# Substitutions in a minibinder against pyridoxamine 5'-phosphate oxidase

The target is pyridoxamine 5'-phosphate oxidase from Ferrimicrobium.

Target sequence: MENSEIIKAVSSSRHGLLATITRNGAVHTVLVNPFWEDSHNAIAVFSRRKSQKVTNLLARTAATLTLIDGSKYFAMIGDATVVDDPAVVTDCFAAFAGKYNRVPAQADDRVVIFVTVERTLGVPF

Starting binder sequence: MTEQSLAQSRYDLAVIRRFLNQLVAAHKAAKAAGVLRKRDVDNAVEQADEFGEDVVDYWNEELKREYDALVRRVRRELRALL

Predicted structure:
Amino acid sequence: MENSEIIKAVSSSRHGLLATITRNGAVHTVLVNPFWEDSHNAIAVFSRRKSQKVTNLLARTAATLTLIDGSKYFAMIGDATVVDDPAVVTDCFAAFAGKYNRVPAQADDRVVIFVTVERTLGVPF
Amino acid sequence: MTEQSLAQSRYDLAVIRRFLNQLVAAHKAAKAAGVLRKRDVDNAVEQADEFGEDVVDYWNEELKREYDALVRRVRRELRALL
Repeated sequence: MENSEIIKAVSSSRHGLLATITRNGAVHTVLVNPFWEDSHNAIAVFSRRKSQKVTNLLARTAATLTLIDGSKYFAMIGDATVVDDPAVVTDCFAAFAGKYNRVPAQADDRVVIFVTVERTLGVPF
Repeated sequence: MTEQSLAQSRYDLAVIRRFLNQLVAAHKAAKAAGVLRKRDVDNAVEQADEFGEDVVDYWNEELKREYDALVRRVRRELRALL
């Protein structure tokens, strides 16, 4: 999959649905604010350290990020890594702010999730 | 918060409300069908607590209160199925 298509889709969409797998094998799906983080060459999502999605990803890295615009969809299937390092989290602030026109609030419990894409379904918009 | 940003956040709240209402309806149907387990309710509560959490951090206090009230109602409705 070409990064340029992924970058365009993620940068032009406001929200996405992030699906992760619980320890019992169920799908956990939540609304997230995905953005392209160029210095880490990955899709990034901010979340809270103790959220269920983070617990899921620490046990199983499988993840799908789905973007929806009306009747169109684009699903990016792959893996996600949770990074808790405050320096890495702070490095991602500029890219988030560039997309959402907001600076993330300071929070001791913020982590960043980096999503890498192995395959896609649907058509990038 | 700008007028455009507020309008978008209200749309997002509507999306979250629709998802959570459908979550409750699906678990009510499972109970009526005799297949609802306690684990299913526990998972649904966790799903409801987290679905919008990462999005609502950036909302004004009024919208956050509306979101919190929605989640509290959904939690109560799900727990009532036990």

Every structure here, and every verdict on whether binding rises, falls or holds, is computed rather than measured.

## Step 1

Problem: Would Y58->L, in the binder's second helix, count as an affinity-maturing substitution?

Solution: No, predicted affinity stays flat. Leucine keeps tyrosine's contacts with target F96 and R102 and lets go of P104, so an aromatic ring seems dispensable here. The starting design stays.

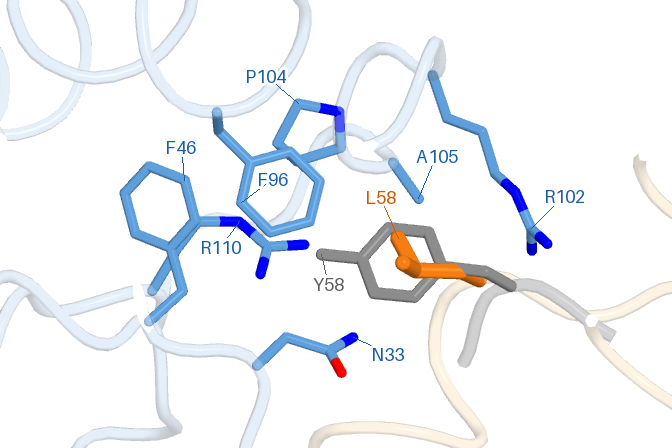
Y58->L near target F96, R102 and P104, with the old side chain gray, the new one orange and target residues blue. These views use one predicted model apiece and draw its polar contacts as dashes; the text follows the consensus of the predictions, so the two can differ.

## Step 2

Problem: Does the D54->P variant bind more tightly than the best design so far?

Solution: No, modelled binding is far weaker. Aspartate hydrogen-bonds to target S47 and forms a salt bridge with target K53. Proline merely rests against target V32, and probably strains the second helix too.

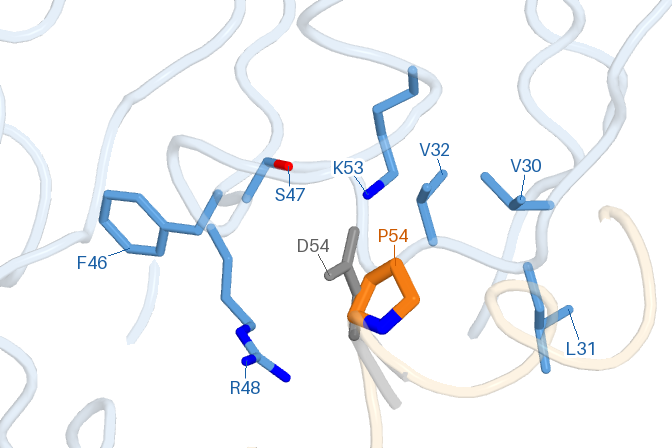
D54->P beside target V32, S47 and K53.

## Step 3

Problem: Which word fits the binding of F19->V + Q47->H + E53->N: stronger or weaker?

Solution: Weaker, by prediction. Histidine preserves the hydrogen bond to the target's T29 backbone, but valine loses a faint touch on that residue, and asparagine gives up the salt bridge to target R48. The lost charge pair may matter, though no substitution is isolated.

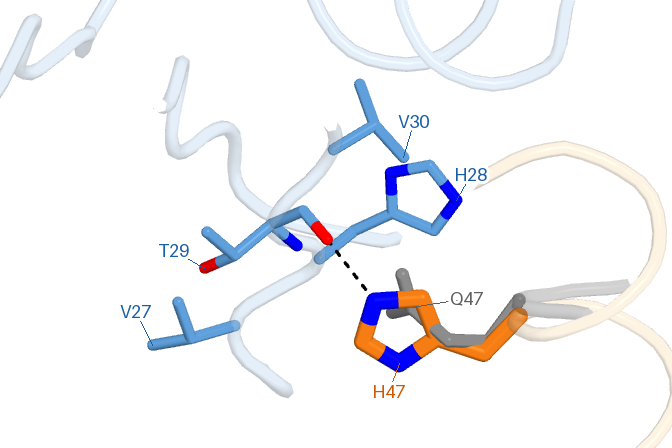
Q47->H beside target H28 and T29.

## Step 4

Problem: Up, down or flat: how does F51->V affect binding?

Solution: Down, as computed. From the second helix, phenylalanine lies against target L17, T29, V30 and L31. Valine retains only the backbone hydrogen bond with L31, and is apparently too short to cover this largely hydrophobic patch.

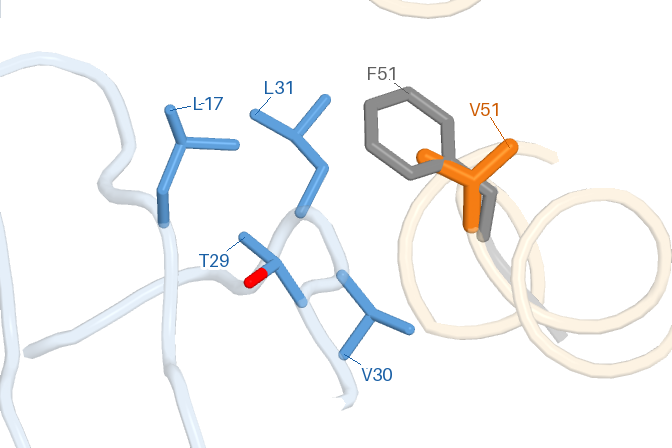
F51->V with target L17, T29, V30 and L31.

## Step 5

Problem: Would M1->D + D54->T + Y58->E mature affinity?

Solution: No, it erodes predicted affinity. Threonine loses target S47 and reduces the salt bridge with target K53 to a hydrogen bond. Glutamate gains a salt bridge to target R110 but sheds packing against R102 and P104, while binder position 1 loses a marginal contact. The cost could come from any of the three.

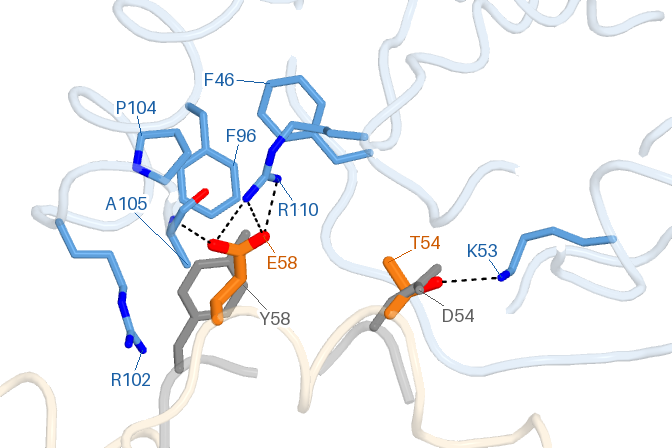
Y58->E + D54->T among target K53, F96, R102 and R110.

## Step 6

Problem: Does the Q47->I variant hold the target more tightly than the best design so far?

Solution: Yes, it is predicted to bind more tightly. This second-helix position trades a hydrogen bond to the target's T29 backbone for packing against target H28. Covering the ring with a nonpolar group plausibly earns more than a bond that water can also supply. I47 is carried forward.

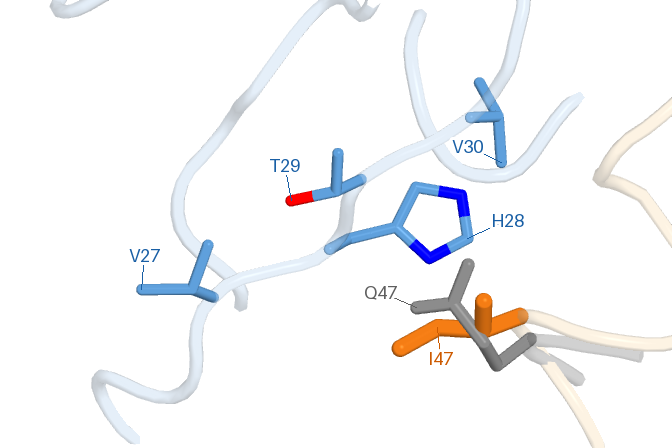
Q47->I next to target H28 and T29.

## Step 7

Problem: Is binding stronger or weaker with D12->T + N43->M + D54->S?

Solution: Much weaker, in the model. Replacing the aspartates removes salt bridges to target R14 and K53, although hydrogen bonds to target H15 and K53 are present. Methionine loses asparagine's bond to the target's V27 backbone. These losses probably add up.

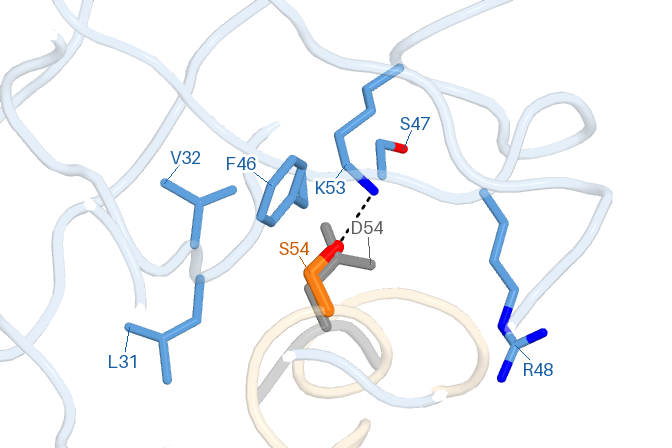
D54->S near target S47 and K53.

## Step 8

Problem: Does D54->W send binding up, send it down or leave it flat?

Solution: Sharply down, by computation. Tryptophan spreads over target F46, S47, R48 and R110, yet lacks the hydrogen bond to S47 and the salt bridge to K53. Extra surface seems a poor exchange for a well-placed carboxylate.

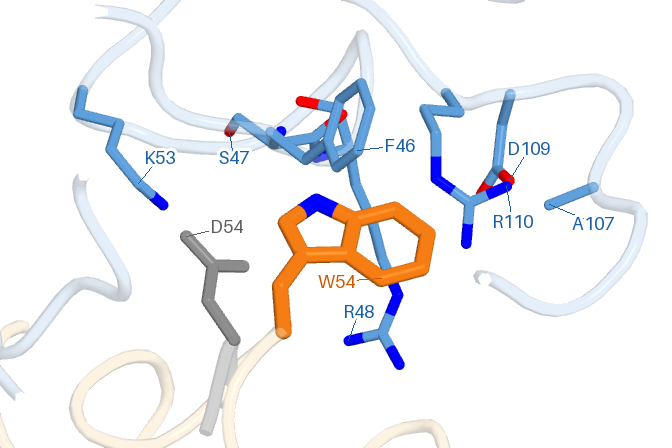
D54->W among target F46, S47, R48, K53 and R110.

## Step 9

Problem: Is S5->Q, in the binder's first helix, an affinity-maturing change?

Solution: Yes, predicted affinity improves. Serine hydrogen-bonds to target R102, whereas the longer glutamine lies along it and reaches the target's N101 backbone. Binder Y11 and V15 also settle against the target's R14–H15 loop, which may contribute, though binder I16 leaves target L31. Q5 is kept alongside I47.

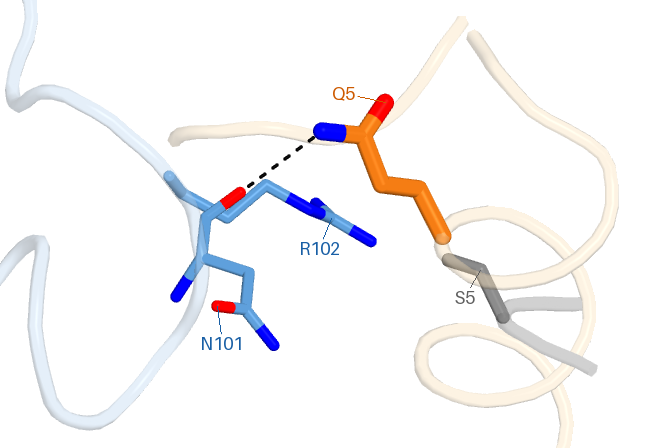
S5->Q beside target N101 and R102.

## Step 10

Problem: Does the I47->Q variant bind more tightly than the best design so far?

Solution: No, computed binding is far weaker. Glutamine regains its bond to the target's T29 backbone but abandons target H28, and binder Y11 and V15 lose their loop contacts. The comparison agrees with step 6, now with Q5 present.

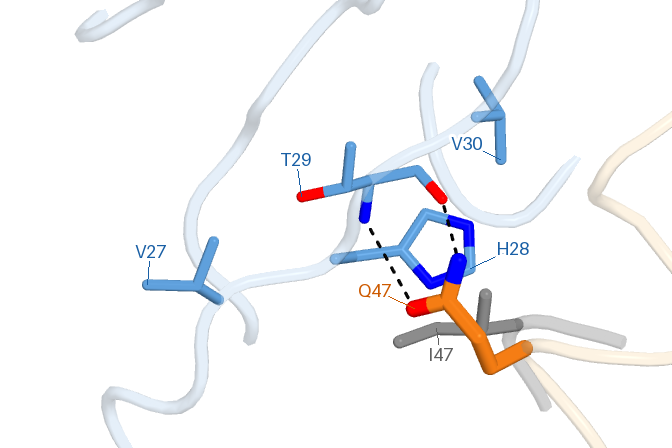
I47->Q next to target H28 and T29.

## Step 11

Problem: Stronger or weaker: which describes binding after V55->I?

Solution: Neither; the predictions are about equal. Like valine, isoleucine reaches from the second helix to target L31 and V32. It also touches N33, to no evident benefit, so valine stays.

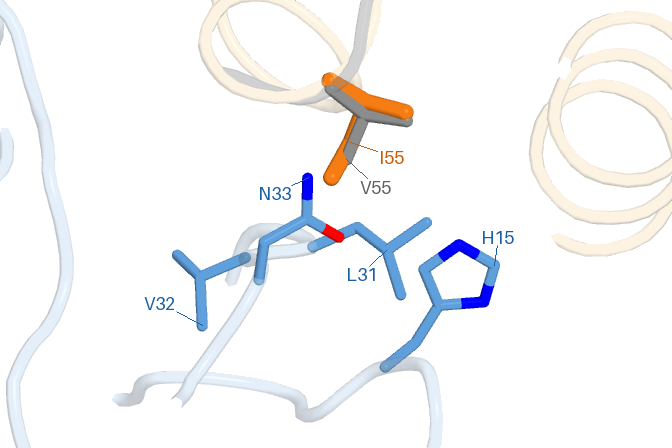
V55->I with target L31, V32 and N33.

## Step 12

Problem: Up, down or flat: what does V55->T do to binding?

Solution: Down, in the model. Threonine hydrogen-bonds to target N33 but loses the packing against L31 and V32. Since it is close to valine in size, polarity is the likely cause.

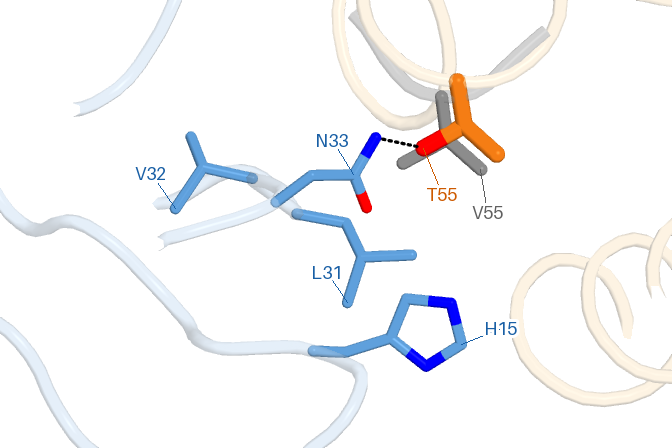
V55->T with target L31, V32 and N33.

## Step 13

Problem: Would V15->M, in the binder's first helix, mature affinity?

Solution: No, expected affinity falls. Valine sits against target H15, while methionine contacts target L31 instead, and binder Y11 loses target R14 and H15. The longer side chain may disturb the helix's fit against that loop.

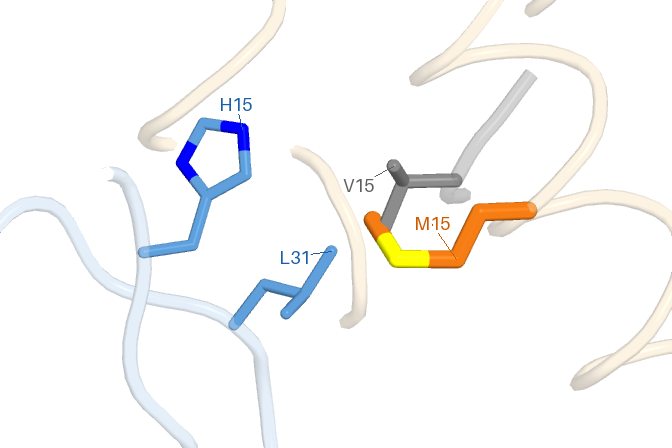
V15->M near target H15 and L31.

## Step 14

Problem: Does S9->R + V15->L + Y58->F bind more tightly than the best design so far?

Solution: No, predicted binding is weaker. Arginine replaces a hydrogen bond to target R102 with a nearby like charge. Leucine adds target L31, but binder Y11 again loses its loop contacts. Phenylalanine packs more widely, without the backbone bond to target R102. Repulsion is a reasonable suspect, though untested alone.

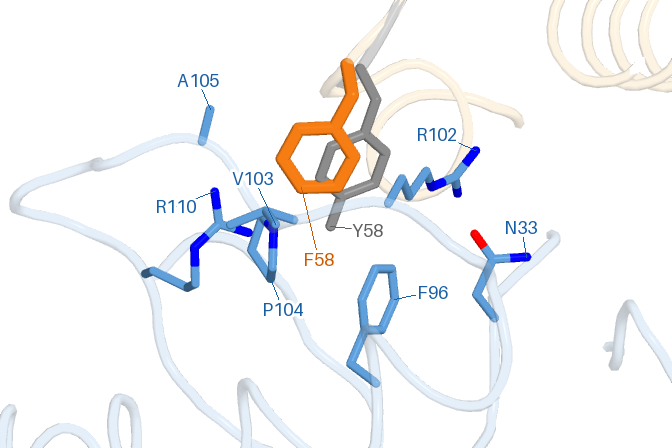
Y58->F among target F96, R102, P104 and A105.

## Step 15

Problem: Which word suits binding with F19->L + Y58->W + W59->M: stronger or weaker?

Solution: Stronger, as modelled. Tryptophan at 58 keeps tyrosine's contacts, including target F96 and P104, and adds packing against R102. Leucine leaves target L17 and only grazes L31, while methionine, in a binder loop, makes no lasting contact. The larger ring may help, but the credit belongs to the set, and all three are carried forward.

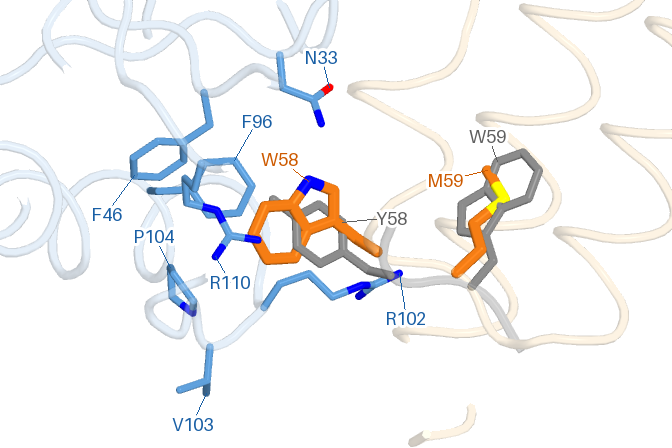
Y58->W + W59->M near target F96, R102 and P104.

## Step 16

Problem: Does binding go up, go down or stay flat with E46->T + V55->S + W58->D?

Solution: Far down, by prediction. Serine exchanges packing against target H15, L31 and V32 for hydrogen bonds. Aspartate pairs with target R110 but loses F96 and R102, and threonine leans on target Q52. The new polar contacts apparently cannot repay the lost nonpolar ones.

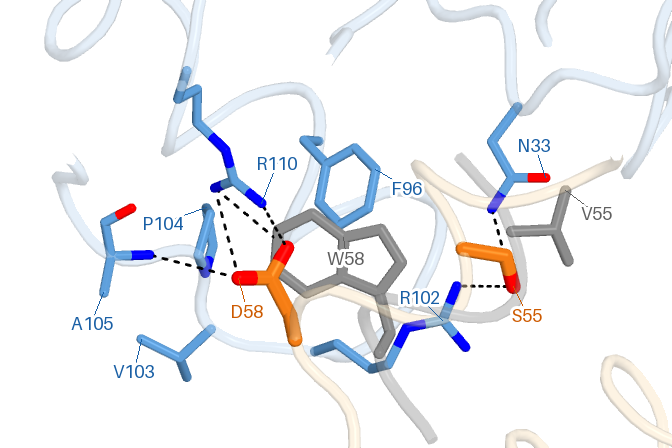
W58->D + V55->S among target N33, F96, R102 and R110.

## Step 17

Problem: Would V55->L qualify as affinity maturation?

Solution: No, computed affinity holds level. Leucine keeps target L31 and V32 and swaps H15 for N33. The site seems to accept several aliphatic shapes, and valine remains.

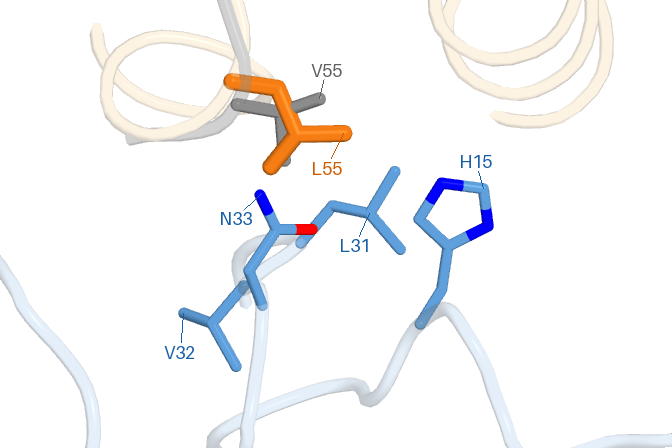
V55->L with target H15, L31, V32 and N33.

## Step 18

Problem: Does the E46->Q variant bind more tightly than the best design so far?

Solution: No, predicted binding is essentially unchanged. Glutamate on the second helix only brushes target H28 and Q52, whereas glutamine touches Q52 and hydrogen-bonds to it. The contacts do not explain why this brings no gain. E46 stays.

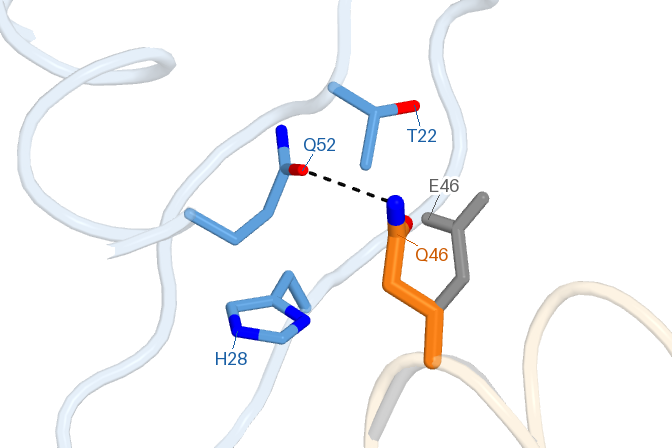
E46->Q near target H28 and Q52.

## What this target wants

The best design overall comes from step 15. It carries S5->Q + F19->L + Q47->I + Y58->W + W59->M and is predicted to bind far better than the start.

Final binder sequence: MTEQQLAQSRYDLAVIRRLLNQLVAAHKAAKAAGVLRKRDVDNAVEIADEFGEDVVDWMNEELKREYDALVRRVRRELRALL

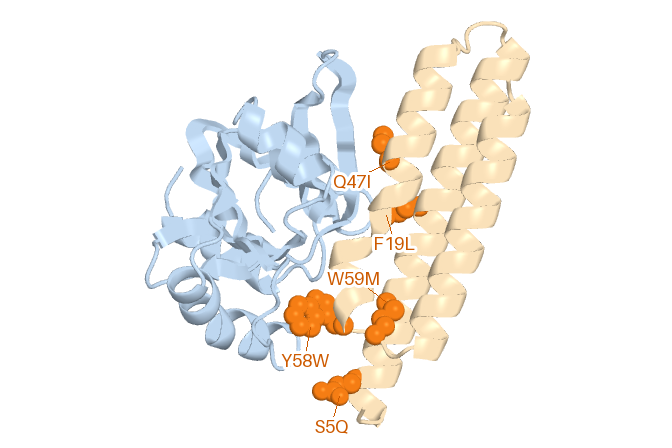
The whole final complex, with the target pale blue, the binder pale orange and side chains that differ from the start as orange spheres.

Along the binder's second helix, the predictions favor nonpolar side chains facing the target's strands: isoleucine at 47 against H28, phenylalanine at 51 over L17, V30 and L31, and valine, isoleucine or leucine at 55 against L31 and V32. They also favor a hydrophobic residue at 58 beside target F96, with tryptophan in the best combination.

Acidic residues border this packing. Binder D54, which engages target S47 and K53, fares better than every variant that replaces it. Binder E50 also pairs with K53, and binder E53 and D57 with target R48, though these go untested individually. On the first helix, the predictions favor glutamine at 5 for target N101 and R102, and keeping binder D12 and V15 against the target's R14–H15 loop.

They argue against removing the carboxylate at 54, shrinking 51, putting polar groups at 47 or 55, and lengthening 15. Less certainly, since the evidence comes from combined substitutions, they also disfavor an acid at 58 and a positive charge at 9, next to target R102.